# Mutating a minibinder against a Leptospira UPF0175 family protein

The starting design was a helical minibinder of 93 residues that sat against its target, a UPF0175 family protein from Leptospira, mainly through helices 1 and 4.

Target sequence: MSLLQIEIPDHLLLAINETEDSLKNDLKFEFAKHLFTKGKFTLTQAAEFSSLDLKTFMQKISRDGIPVIDYDSDDLDSELSLLK

Starting design: MDLRDLFDAHVFALWKHFPDDEEVDNIARKVEEKIAGLSPEEAIDVYEEGIEELYELLLELSEGDEELKEEMKEDFRRLGVRFRREKRKVLSQ

On binder helix 1, Asp5 hydrogen-bonded to the target's Thr44 and Leu43 backbone, while Asp8, Phe12 and Trp15 lay along the target helix bearing Leu54, Lys55 and Met58. Helix 2 supplied a salt bridge, and helix 4 followed the target from Ile69 to Asp75.

All structures and binding outcomes here were computed, and none was checked by experiment. Each variant was built on, and compared with, the best binder so far, called the reference.

## Variant 1: tryptophan 15 to tyrosine, arginine 85 to glutamine

Trp15 had rested against target Lys55, and Arg85 on helix 4 had formed a salt bridge with target Asp75. The mutations seemed to leave predicted affinity lower. No reliable pose emerged, so the smaller ring and the lost charge both remained possible causes.

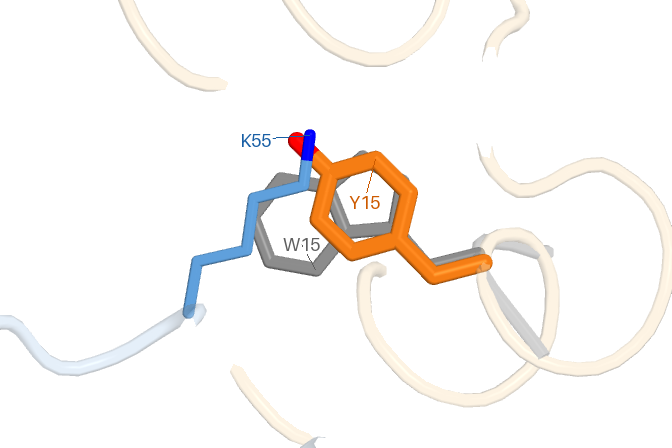
Tryptophan 15 to tyrosine, overlaid on the earlier pose near target Lys55, with the old side chain gray, the new one orange and target residues blue. Only one of the repeated predictions is pictured each time, with dashes for its possible hydrogen bonds; the discussion ignores those that don't recur across predictions.

## Variant 2: phenylalanine 12 to tryptophan

Phe12 had nestled among target Met58, Gln59, Ser62 and Val68. The variant was a stronger predicted binder and became the reference. Trp12 kept those neighbors and also reached target Ile69, suggesting that the larger ring covered this largely nonpolar patch more fully.

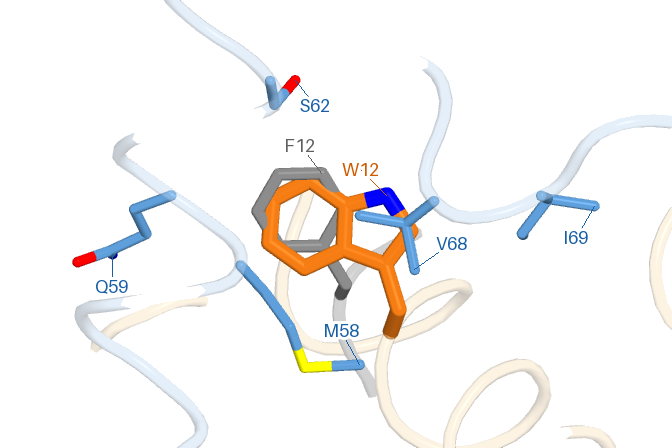
Phenylalanine 12 to tryptophan, with target Met58, Gln59, Ser62, Val68 and Ile69.

## Variant 3: alanine 13 to valine, arginine 82 to asparagine

Ala13 on helix 1 had grazed target Ile69, while Arg82 on helix 4 had touched target Tyr71 and hydrogen-bonded to the Asp70 backbone. Binding was expected to rise, and both mutations were kept. Val13 still only grazed Ile69 and Asn82 had no lasting partner, so the contacts did not explain the gain.

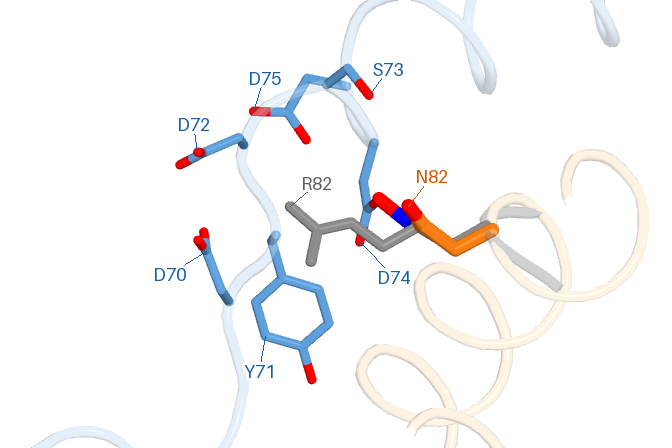
Arginine 82 to asparagine, with target Asp70 through Asp75.

## Variant 4: proline 19 to tyrosine

Pro19, in a loop, had hydrogen-bonded through its backbone to target Lys55. The mutation appeared to leave modelled affinity where it was and was not adopted. Tyr19 retained that bond, leaned on target Lys55 and Gln59, and hydrogen-bonded to the latter, without evident benefit.

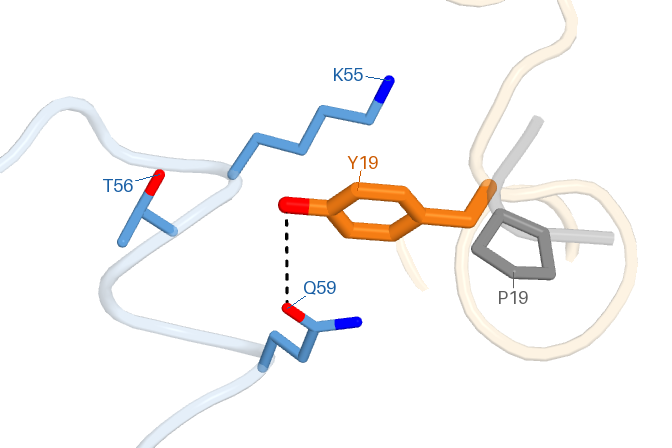
Proline 19 to tyrosine, with target Lys55, Thr56 and Gln59.

## Variant 5: aspartate 75 to glutamate, arginine 78 to lysine

On binder helix 4, Asp75 had brushed target Tyr71 and Arg78 had lain against it. The variant was computed to be about as effective a binder as the reference, which stayed. Both replacements kept their predecessors' charge and contacts, probably explaining the tie.

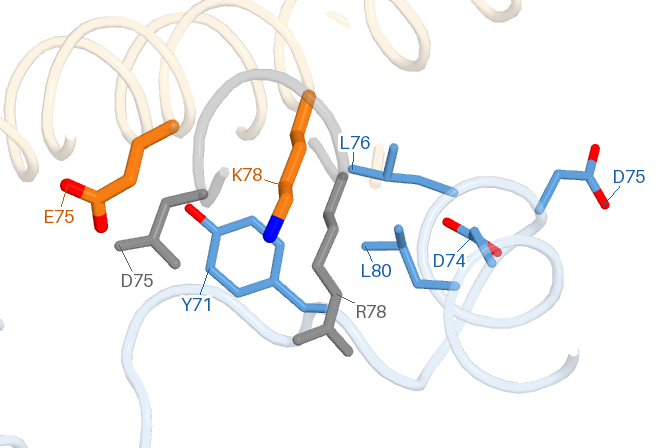
Aspartate 75 to glutamate and arginine 78 to lysine, with target Tyr71, Asp74 and Asp75.

## Variant 6: tryptophan 15 to methionine, arginine 84 to threonine

In the reference, Trp15 spanned target Leu54, Lys55 and Met58, whereas Arg84 on helix 4 had no regular target partner. Binding was expected to fall sharply, and the variant could not be placed with confidence. Losing the broad ring was the likelier cause, though it was not isolated.

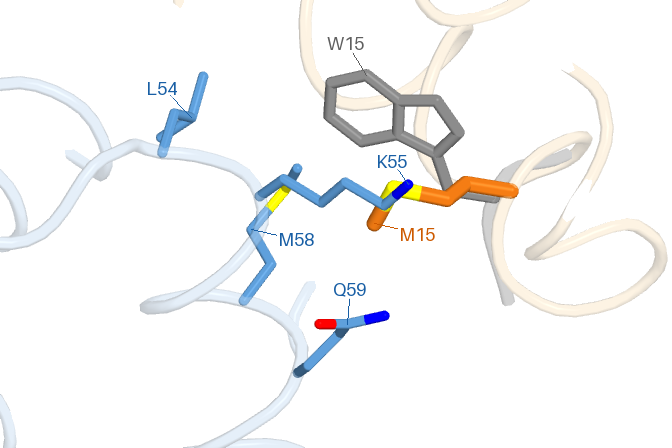
Tryptophan 15 to methionine, with target Leu54, Lys55, Met58 and Gln59.

## Variant 7: valine 11 to leucine, alanine 28 to tyrosine

Neither Val11 on helix 1 nor Ala28 on helix 2 had consistently reached the target. The pair left predicted affinity higher and was carried forward. Tyr28 settled against target Leu54, Leu11 brushed it, and binder Asp8 gained a hydrogen bond to target Thr44. Better burial of the hydrophobic Leu54 may have helped, though neither mutation could be credited alone.

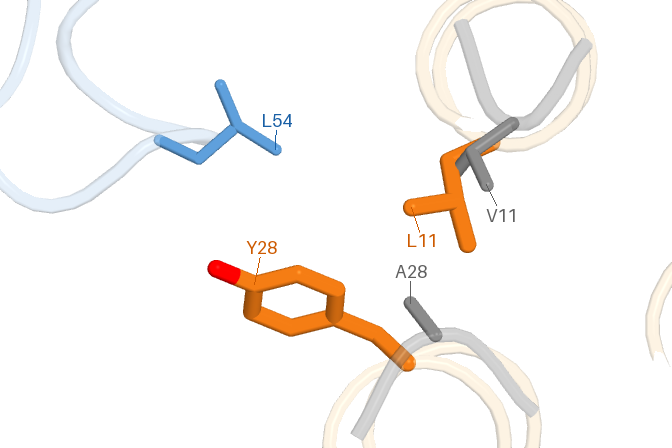
Valine 11 to leucine and alanine 28 to tyrosine, with target Leu54.

## Variant 8: alanine 9 to phenylalanine, tryptophan 15 to aspartate

Ala9 on helix 1 had touched target Ile69, and Trp15 had covered target Leu54, Lys55 and Met58. The variant was a far weaker predicted binder, with no dependable pose. Aspartate probably suited that nonpolar surface poorly, and Phe9 may have added crowding.

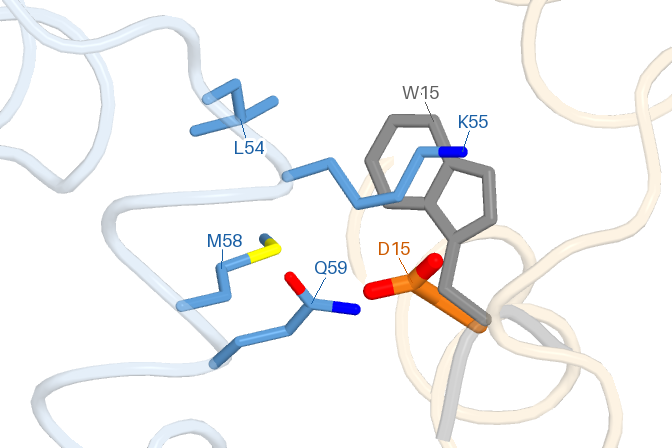
Tryptophan 15 to aspartate, overlaid on the earlier pose, with target Leu54, Lys55, Met58 and Gln59.

## Variant 9: aspartate 25 to glutamate, tyrosine 28 to methionine

On helix 2, Asp25 had made the salt bridge to target Lys55, and Tyr28 had rested on target Leu54. Binding was expected to fall. Glu25 lost the bridge despite keeping its charge, and Met28 only skimmed Leu54. Either the longer acid or the missing ring could have been responsible.

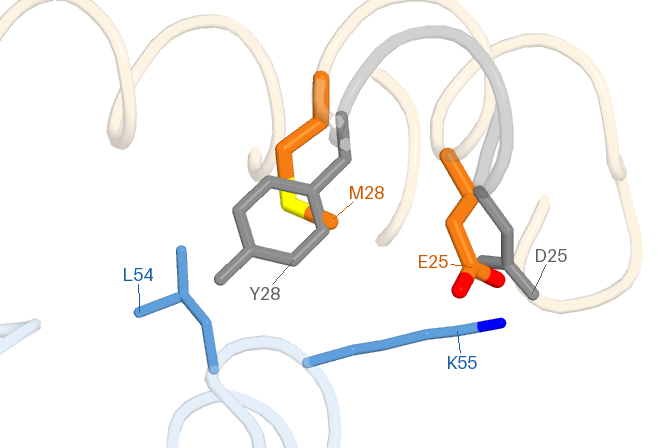
Aspartate 25 to glutamate and tyrosine 28 to methionine, with target Leu54 and Lys55.

## Variant 10: aspartate 8 to phenylalanine

Asp8 had hydrogen-bonded to target Thr44 and touched target Leu54. The mutation seemed to leave computed affinity far lower. Phe8 still met Leu54 but could not make the hydrogen bond, and binder Trp15 lost its own Leu54 contact, perhaps displaced by the ring. A new hydrogen bond from binder Asp75 to target Tyr71 did not compensate.

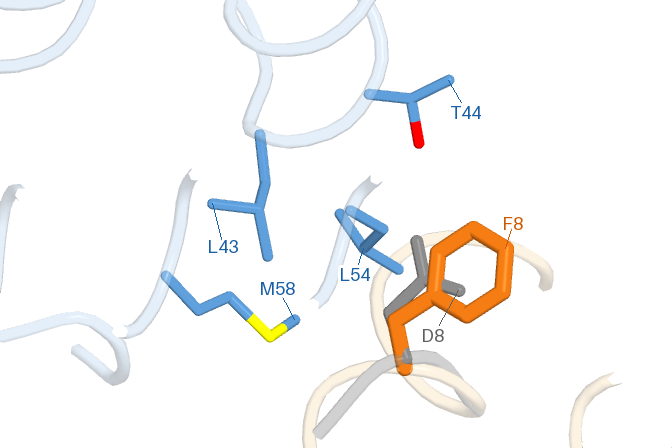
Aspartate 8 to phenylalanine, with target Leu43, Thr44, Leu54 and Met58.

## Variant 11: alanine 9 to asparagine

Ala9 had sat against target Ile69. The variant was modelled as a stronger binder and became the reference. Asn9 kept that contact, while binder Asp75 gained a hydrogen bond to target Tyr71. A subtle shift in seating was plausible, but the same bond had appeared in variant 10, so it was no full explanation.

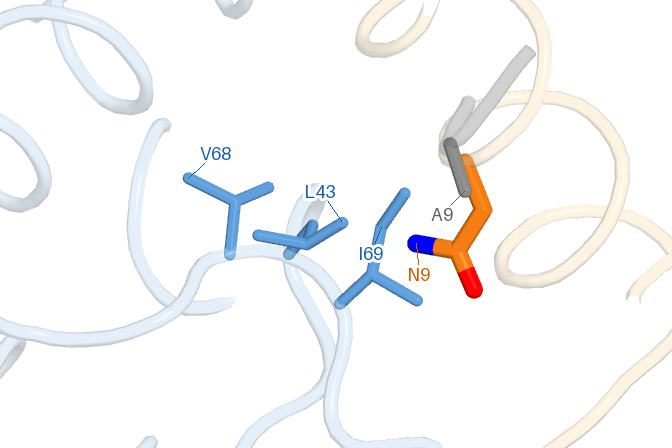
Alanine 9 to asparagine, with target Leu43, Val68 and Ile69.

## Variant 12: leucine 11 to glutamate, asparagine 82 to aspartate

Leu11 had lightly touched target Leu54, and Asn82 had grazed target Asp74 and Asp75. Binding was expected to drop steeply, and the pose was uncertain. Negative charge may have been unwelcome beside the leucine, near the target's acids, or both.

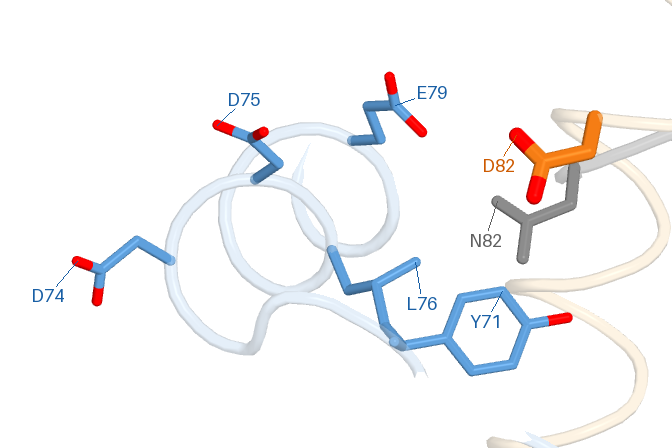
Asparagine 82 to aspartate, with target Tyr71, Asp74, Asp75 and Glu79.

## Variant 13: proline 19 to tryptophan, aspartate 75 to leucine

The Pro19 backbone had hydrogen-bonded to target Lys55, and binder Asp75 to target Tyr71. These mutations left predicted affinity lower. Trp19 preserved the backbone bond and lay against target Lys55 and Gln59, while Leu75 scarcely reached Tyr71. Since tyrosine had been tolerated at position 19, suspicion fell tentatively on losing the polar group at 75.

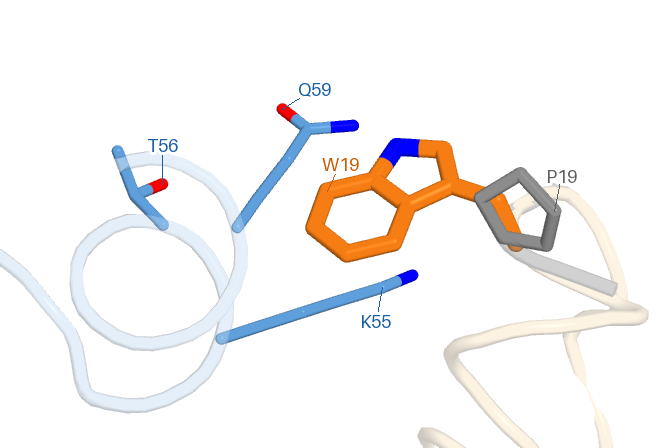
Proline 19 to tryptophan, with target Lys55, Thr56 and Gln59.

## Variant 14: arginine 29 to lysine, arginine 78 to lysine

Arg29 on helix 2 had made no persistent target contact, and Arg78 had leaned on target Tyr71. The variant was predicted to bind about equally well and was not kept. Each lysine behaved like the arginine it replaced, as might be expected of another long, positive side chain.

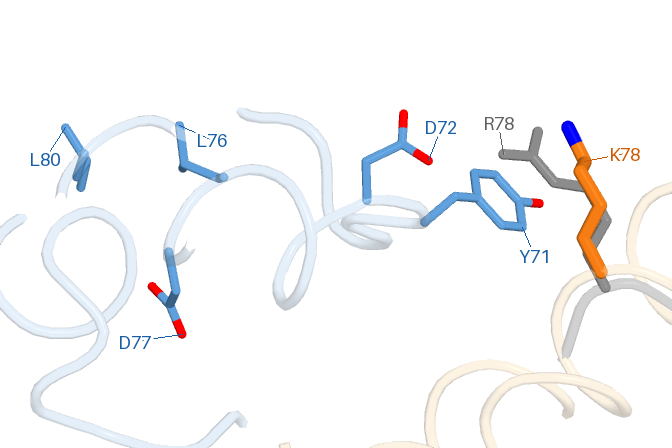
Arginine 78 to lysine, with target Tyr71, Asp72 and Leu76.

## Variant 15: arginine 78 to tryptophan, arginine 85 to asparagine

Arg78 had contacted target Tyr71, and Arg85 had paired with target Asp75. Binding was expected to hold, and the reference stood. Trp78 still met Tyr71, but binder Leu79 lost touch with it and the salt bridge disappeared. Either those contacts mattered little or the new ring offset their loss.

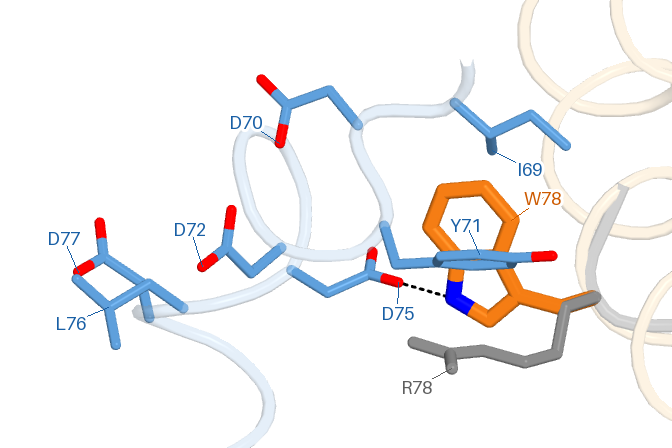
Arginine 78 to tryptophan, with target Ile69, Tyr71 and Asp75.

## Variant 16: aspartate 25 to tyrosine, asparagine 82 to tyrosine

Asp25 had paired with target Lys55, and Asn82 had skimmed target Asp74 and Asp75. The mutations appeared to leave modelled affinity much lower, with no trustworthy pose. Tyr25 could not form a salt bridge, a plausible cause, although bulk at position 82 may also have hurt.

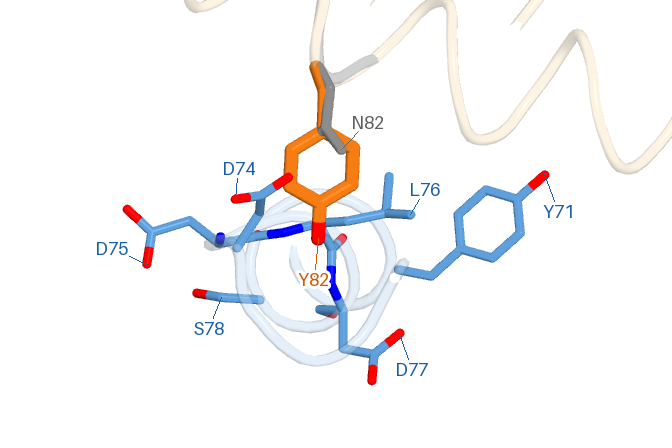
Asparagine 82 to tyrosine, overlaid on the earlier pose, with target Tyr71, Asp74 and Asp75.

## Variant 17: methionine 1 to lysine

Met1, at the binder's N-terminus, had made only glancing contact with target Asp74. The variant was a far weaker predicted binder and had no convincing placement. So slight a contact did not account for so large a loss.

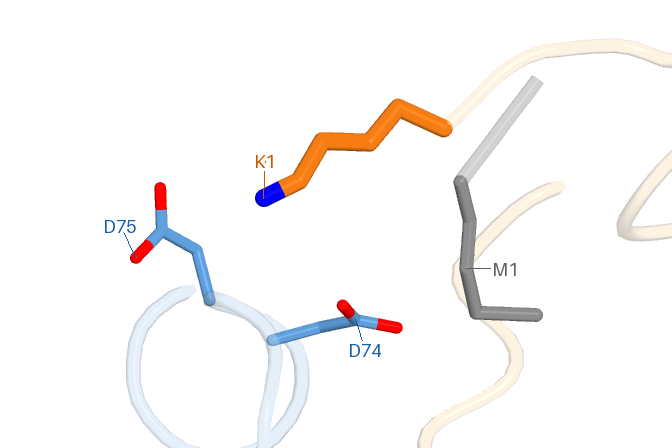
Methionine 1 to lysine, overlaid on the earlier pose, with target Asp74 and Asp75.

## The final design and what the predictions favored

Variant 11 was the best overall, with far better predicted binding than the start. It carried Asn9, Leu11, Trp12, Val13, Tyr28 and Asn82, and its interface was modelled with confidence.

Final design: MDLRDLFDNHLWVLWKHFPDDEEVDNIYRKVEEKIAGLSPEEAIDVYEEGIEELYELLLELSEGDEELKEEMKEDFRRLGVNFRREKRKVLSQ

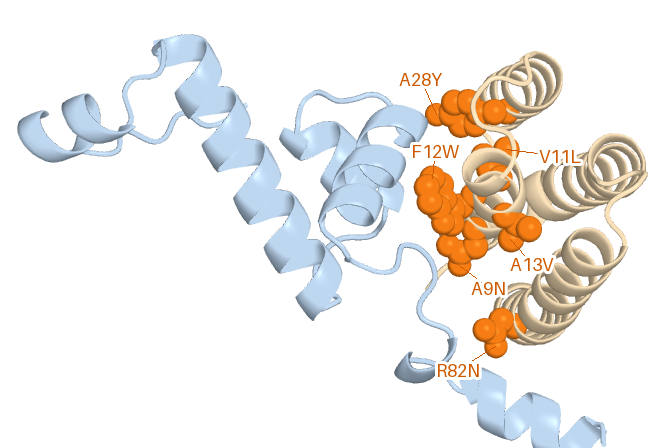
The final complex, with the target pale blue, the binder pale orange and side chains that differ from the start as orange spheres.

The predictions favored large aromatics over the target's nonpolar patches: binder Trp12 across Met58, Val68 and Ile69, Trp15 across Leu54, Lys55 and Met58, and probably Tyr28 on Leu54. Around them, they favored short polar side chains: binder Asp8 at target Thr44, Asn9 beside target Ile69 and, judging from paired mutations, Asp25 at target Lys55 and an acid at position 75 near target Tyr71. Binder Asp5 and Leu79 also belonged to the interface but were never varied, while position 78 accepted arginine, lysine or tryptophan.

The predictions argued against phenylalanine at binder position 8 and lysine at position 1. With less certainty, because the mutations came in pairs, they also argued against replacing Trp15 or Asp25 and against placing acids at positions 11 and 82.